Tuning an antibody Fv against a YcfA family protein

The target was a YcfA family protein from Bacteria candidate phyla, possibly a single domain of it: MKLPPSAKNITARRLISALKRDGFHLTTGRRGVLLFRHPDGRKVEVHFHHSGQTFPPKTLKAMIEDAAWTIEDLKRLKLIP

The starting Fv, with its heavy chain (HC) and light chain (LC) each numbered sequentially: VH: QVQLQESGPGLVAPSQSLSITCTVSGFSLTEVHINWVRQPPGKGLEWLGMILLNGKTNYNSALKSRLSISKDNSKSQVFLKMNSLHTDDTARYYCARSERLLLLYWGQGTTLTVSS VL: DIVLTQSPASLSASVGETVTITCRASGNIDTYFAWYQQKQGKSPQLLVYYASNLADGVPSRFSGSGSGTQYSLKINSLQPEDFGSYYCQHYYNLPWTFGGGTKLEIK

Predicted starting complex, target first:
């Protein structure tokens, strides 16, 4: 999946909020490592140091793929315009 | 029209392996999750596992060591494989489409009998 | 795994009666809960989702209710076409599990 340039601005705070809005719930959380699980079995690990952080492109792409999000999902979840 | 149809061997000996194919039409396997559910004769339903739209799989932990689910998006086919069959695996096997967590569309099922 | 205990296992009732089937979960499933009808020789059909929403085409004499760990399906004014088996199911987490079923027989 090719991410639009606007995706590089996704912060940890926004990503976590989007996961919760899409029905993922936190199952394990220690400082800097959160595991989100969806009732359909999807899992996303979010590794971050602070909530305003963005992510390297490869890391961001992996999390979006684990969430099984399309470009339309990113727009719906207000992660890109 | 959304349709799912299961096909399998019907009768298999114990200790052998099962392969059941779910052929779908009216939708793309890249947009939905496909589940496998079985029902022993005269008994209830057991969820076996699923393949997500992105190809990742989840299995019922009780059966995970014996199950494999895969798909071919271009052929509109989903495959259930199960090893080391027991007579307790005798059941009707269904594939069912889920989106937004709901099992709305089911195939008619195919019967597997495990017998000597 | 969350276990669904469905009761009764079987039920006989007359046309026009009201029946209730119950399902108890071994843990909170937060309304991630469904009811299915299965007529003999057929695949299951969704009746109710998210505990209380009727699936498309389901008659209004069916209703679902419940929260937390306790859920019910009610069928008002039972009709001859309502006989068959009923299954509860949760989809709160994996594995998704079903109740043991209720066989509804019309007198």
């Amino acid at each position: 999946m090719k991410l639009p340039p606007s995706a590089k601005n996704i912060t940890a705070r926004r990503l976590i909020s989007a996961l919760k809005r899409d029905g993922f719930h936190l199952t394990t959380g220690r400082r800097g490592v959160l595991l989100f699980r969806h009732p359909d079995g999807r899992k996303v690990e979010v590794h971050f140091h602070h909530s305003g952080q963005t992510f390297p492109p490869k890391t961001l792409k992996a999390m979006i793929e684990d969430a099984a999000w399309t470009i339309e999902d990113l727009k719906r979840l207000k992660l890109i315009p | 029209q959304v349709q799912l149809q299961e096909s399998g061997p019907g009768l298999v000996a114990p200790s052998q392996s099962l392969s059941i194919t779910c052929t779908v039409s009216g939708f793309s396997l890249t947009e939905v999750h496909i589940n496998w559910v079985r029902q022993p004769p005269g008994k209830g339903l057991e969820w076996l596992g699923m393949i997500l739209l992105n190809g990742k799989t989840n299995y019922n932990s009780a059966l995970k060591s014996r199950l494999s689910i895969s798909k071919d998006n271009s052929k509109s086919q989903v495959f259930l494989k199960m090893n080391s069959l027991h007579t307790d695996d005798t059941a009707r096997y269904y594939c069912a489409r889920s989106e937004r967590l709901l099992l709305l569309y089911w195939g008619q099922g195919t019967t597997l009998t495990v017998s000597s | 795994d969350i276990v669904l205990t469905q009761s009764p296992a079987s039920l006989s009732a007359s046309v026009g009666e009201t029946v209730t089937i119950t399902c108890r979960a071994s843990g909170n499933i937060d309304t991630y809960f469904a009811w299915y009808q299965q007529k003999q020789g057929k695949s299951p059909q969704l009746l109710v989702y998210y505990a209380s929403n009727l699936a498309d085409g389901v008659p209004s004499r069916f209703s679902g209710s419940g929260s937390g760990t306790q859920y019910s399906l009610k069928i008002n004014s039972l009709q001859p076409e309502d006989f068959g088996s009923y299954y509860c199911q949760h989809y709160y987490n994996l594995p998704w599990t079903f109740g043991g079923g209720t066989k509804l027989e019309i007198k």

Nobody measured binding here; every structure and outcome below came from a prediction model.

After the first replacement, HC L52K, the binder was predicted to bind more loosely. The leucine, in CDR-H2, had rested against target R42, and with lysine the model found no reliable arrangement for the complex. A positive charge beside an arginine may have been unwelcome. The starting design remained the baseline.

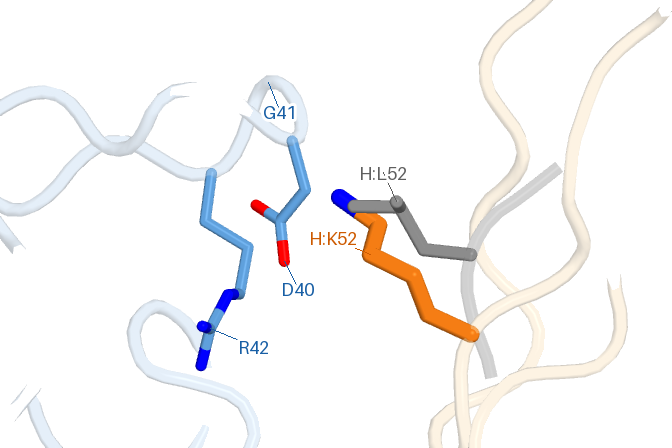
HC L52K near target D40, G41 and R42, with the old side chain in gray, the new one in orange and target residues in blue. Throughout, dashed lines are the polar contacts of just the one model drawn; a bond that most other predictions lack is treated as absent in the text.

For the HC L53Y variant, binding probably deteriorated. This neighboring leucine had sat against A68, in a target loop, whereas the tyrosine variant could not be placed with confidence. The ring may have been too bulky for the spot, and leucine stayed.

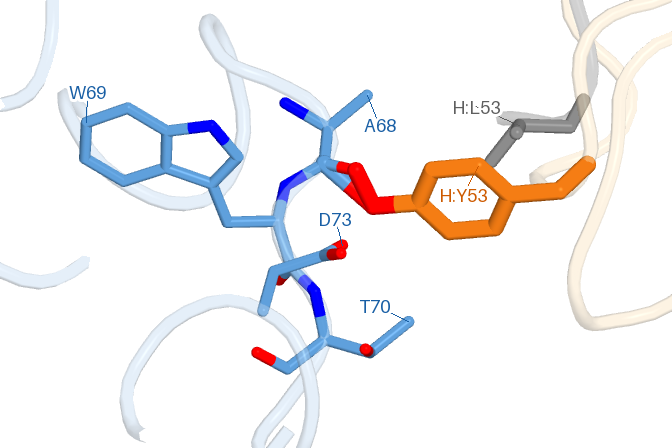
HC L53Y with target A68, W69, T70 and D73.

The HC N54G variant brought no predicted gain or loss. The asparagine in CDR-H2 had made a hydrogen bond to the backbone of target E65, while glycine kept no consistent contact. That bond was perhaps worth little, or glycine's flexibility made up for it. The baseline kept its asparagine.

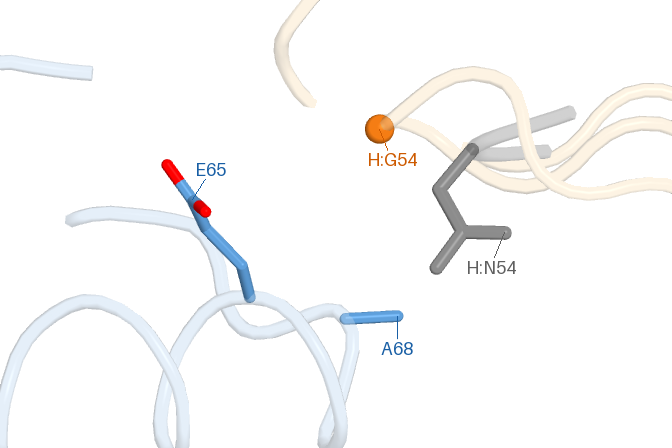
HC N54G with target E65 and A68.

Relative to the baseline, HC L52W seemed to disfavor complex formation. Leucine's contact with target R42 gave way to an uncertain pose, and the replacement was discarded. Tryptophan is uncharged, so repulsion could not explain both setbacks here. Both newcomers reach farther than leucine, which suggested limited room.

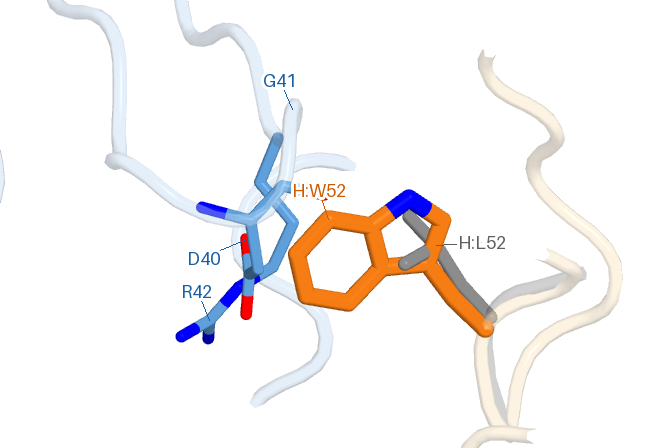
HC L52W, laid onto the earlier design's pose, with target D40, G41 and R42.

After HC N58L, the binder likely held the target less tightly. The CDR-H2 asparagine had lain against target G41, and with leucine the docking became unreliable. Glycine leaves its backbone exposed, so a polar amide may have suited that surface better than a hydrocarbon of similar size. Asparagine was retained.

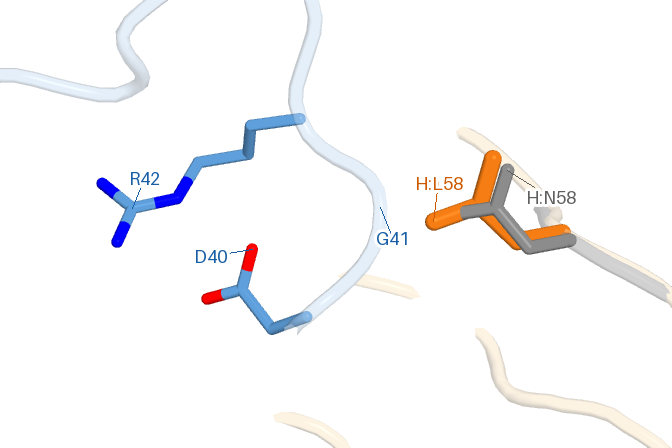
HC N58L, laid onto the earlier design's pose, with target D40, G41 and R42.

With HC H33R, predicted binding weakened. The histidine, in CDR-H1, had only grazed target D40. Arginine can pair with aspartate, but no convincing complex emerged, possibly because target R42 lay close by with the same positive charge. The baseline was unchanged.

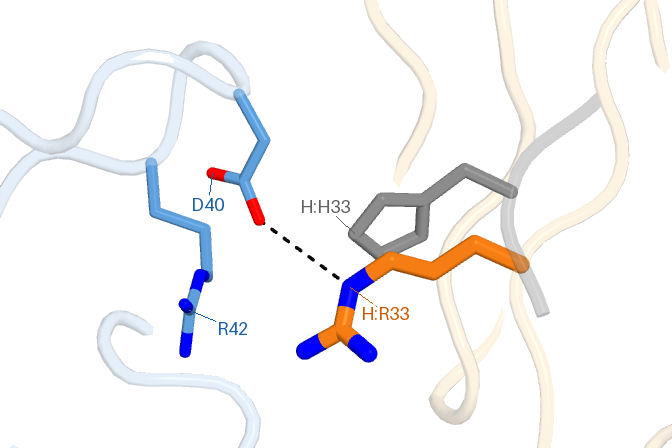
HC H33R with target D40 and R42.

The HC L53N variant was a keeper, predicted to bind far better. Where leucine had simply leaned on target A68, asparagine formed a hydrogen bond to its backbone. Loops often leave backbone groups free to pair, and a short amide was apparently well placed to reach one. This design became the baseline.

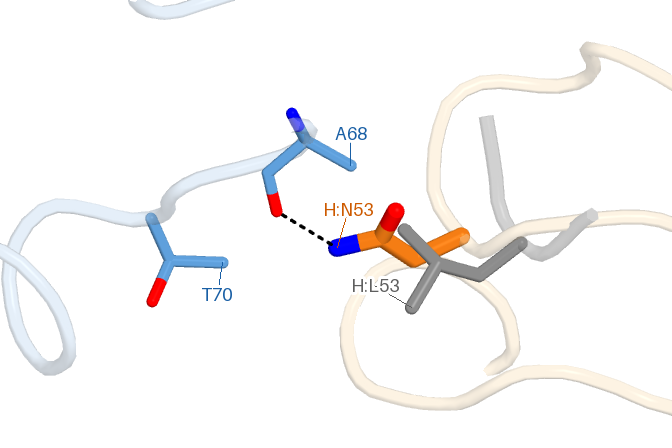
HC L53N with target A68 and T70.

Against that new baseline, LC Y92Q seemed to leave complex formation unaffected. Tyrosine and glutamine at this CDR-L3 position both just brushed target P39, so the ring probably contributed little. The replacement was not carried forward.

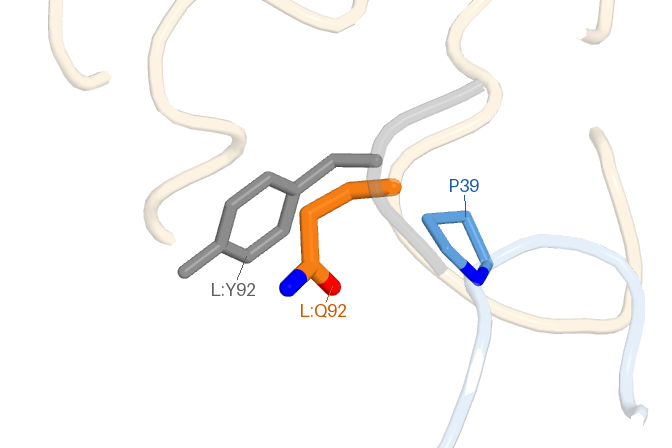
LC Y92Q with target P39.

After HC L52R, the binder was expected to bind far more loosely. Leucine's fit against target R42 was again replaced by a complex the model could not settle on. Arginine combined extra length with a charge like that of R42, and either could have hurt. Leucine stayed.

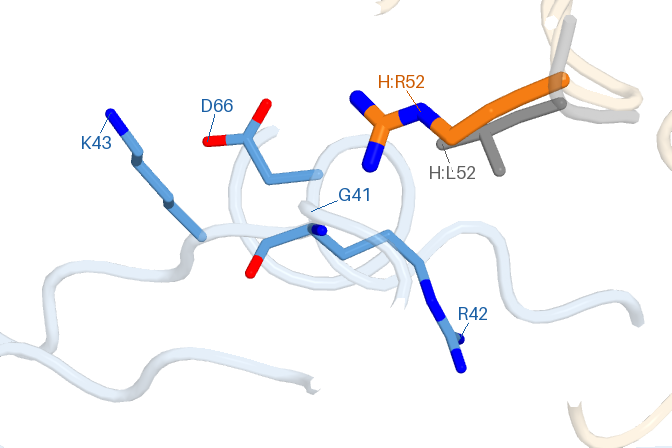
HC L52R with target G41, R42, K43 and D66.

For the HC L101G variant, binding probably worsened. This CDR-H3 leucine had covered target H38, P39 and D40, whereas glycine kept only a faint touch on H38. The hydrogen bond from HC N54 to the target E65 backbone also disappeared. Removing the side chain presumably cost useful packing and may have loosened the loop, so the step was rejected.

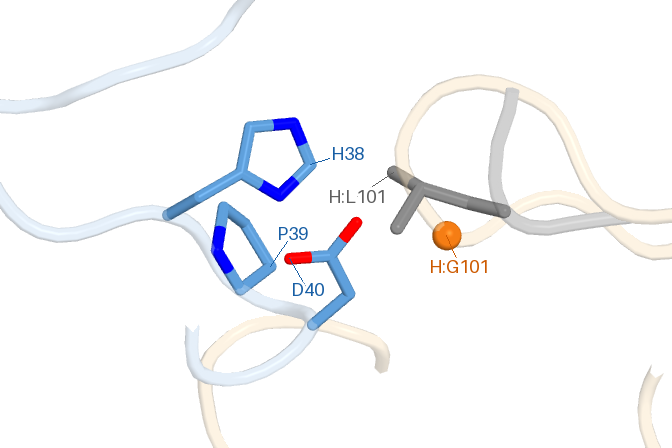
HC L101G with target H38, P39 and D40.

The LC Y92D variant was dropped, with weaker predicted binding. Aspartate skimmed target P39 just as tyrosine had, so the contacts did not explain the loss. Since neutral glutamine had been tolerated, the negative charge was a plausible cause.

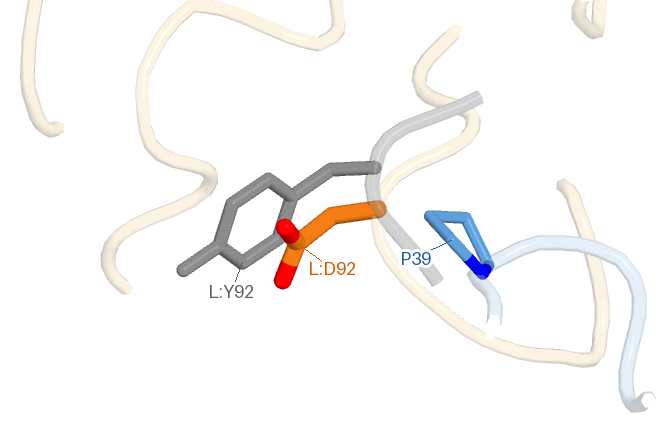
LC Y92D with target P39.

Relative to the baseline, HC N53M appeared to disfavor the complex strongly. Methionine could not reproduce the side-chain hydrogen bond to the target A68 backbone, and no dependable pose remained. Leucine, tyrosine and methionine all lack a short polar group, which may be why asparagine stood apart. It was kept.

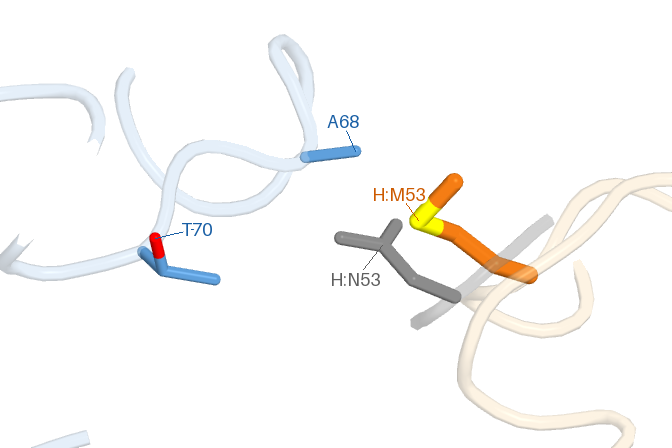
HC N53M with target A68 and T70.

After HC L101V, the binder likely bound as before. The shorter valine only lightly touched target H38, P39 and D40, where leucine had fitted closely. Elsewhere, HC H33 gained packing and a hydrogen bond with target D40, and HC R100 formed a salt bridge with target D22. These gains may have offset the thinner contact, but with no net benefit the baseline kept leucine.

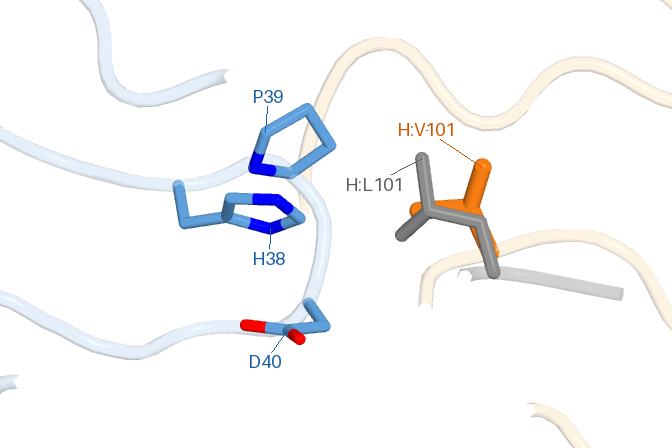
HC L101V with target H38, P39 and D40.

When HC L52W was tried again, now alongside HC N53, predicted binding deteriorated sharply. As before, leucine's contact with target R42 gave way to an unreliable pose. The improved neighbor had apparently made no room for tryptophan, and the variant was set aside.

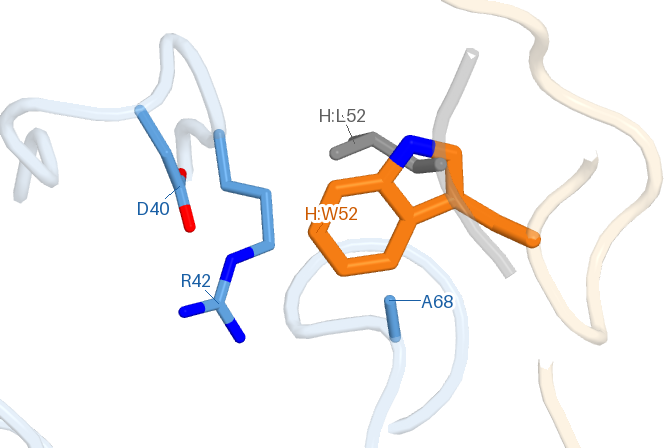
HC L52W with target D40, R42 and A68.

The LC Y91L variant was kept, as it was modelled to bind better. Both side chains made only glancing contact with target P39 from CDR-L3, and HC L101 actually lost its packing against target D40. The contacts therefore did not account for the gain, though a smaller residue might have let the surrounding loops settle differently. The baseline now carried HC L53N and LC Y91L.

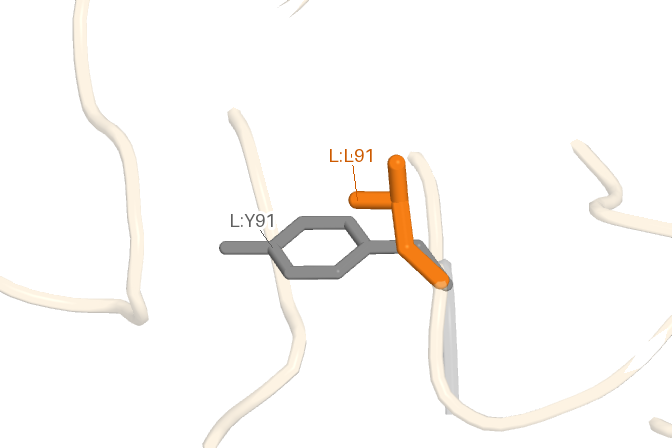
LC Y91L, with no target residue close enough to be drawn.

Compared with that baseline, HC H33F seemed to favor complex formation. Histidine had made marginal contact with target D40 and R42, while phenylalanine pressed against both and reached A68 as well. A flat, neutral ring can lie along an arginine without the repulsion that HC H33R may have met. This replacement was also kept.

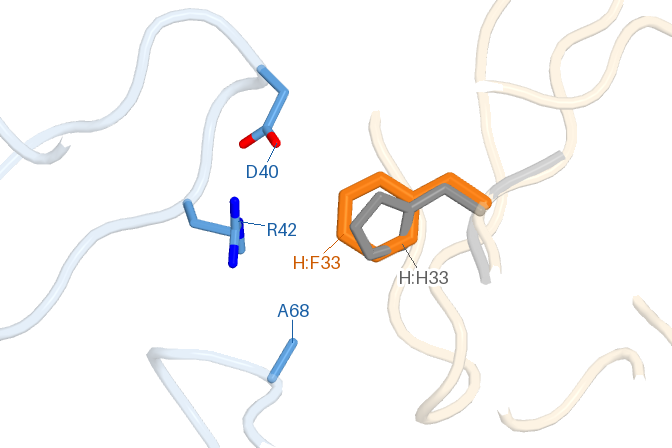
HC H33F with target D40, R42 and A68.

The best design overall combined HC H33F/L53N with LC Y91L. It had a confidently modelled interface and was predicted to bind far better than the starting Fv.

Its sequence: VH: QVQLQESGPGLVAPSQSLSITCTVSGFSLTEVFINWVRQPPGKGLEWLGMILNNGKTNYNSALKSRLSISKDNSKSQVFLKMNSLHTDDTARYYCARSERLLLLYWGQGTTLTVSS VL: DIVLTQSPASLSASVGETVTITCRASGNIDTYFAWYQQKQGKSPQLLVYYASNLADGVPSRFSGSGSGTQYSLKINSLQPEDFGSYYCQHLYNLPWTFGGGTKLEIK

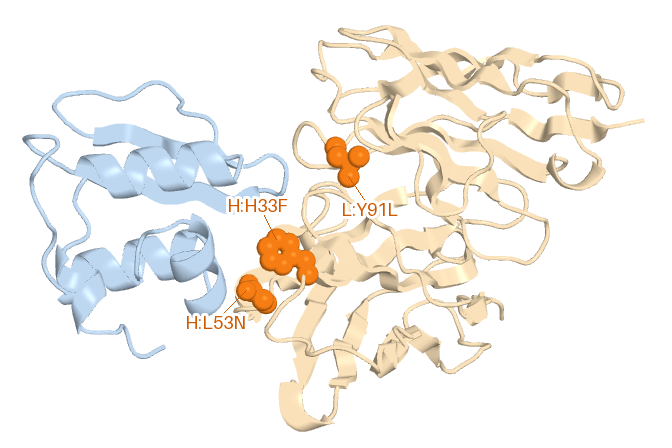
The final complex, with the target in pale blue, the binder in pale orange and side chains that differ from the start as orange spheres.

Taken together, the predictions favored a binder that packed against the target stretch from H38 to R42 and offered short polar side chains to exposed backbone. The packing came from an aromatic ring at HC 33, spanning target D40, R42 and A68, and from leucines at HC 52, against R42, and HC 101, against H38 and P39. Valine was tolerated at HC 101. Leucine was also preferred to tyrosine at LC 91, for reasons that remained unclear.

Among the polar contacts, the clearest preference was for asparagine at HC 53, bonded to the target A68 backbone. Asparagine also suited HC 58, which in the final model bonded to the backbone of target D40, whereas the bond from HC N54 to target E65 appeared dispensable in the starting design.

Several other contacts supported the final interface but were never varied. HC K56 made a salt bridge with target D66, HC M50 lay against D40, and LC L94 against D40 and G41. LC W96 bonded to the target P39 backbone and touched D40, while LC Y32 bonded to target H25 and rested on H25 and P39.

The predictions argued against long or bulky residues at HC 52, positive charges near target R42, large or greasy side chains at HC 53, leucine at HC 58, glycine at HC 101 and aspartate at LC 92.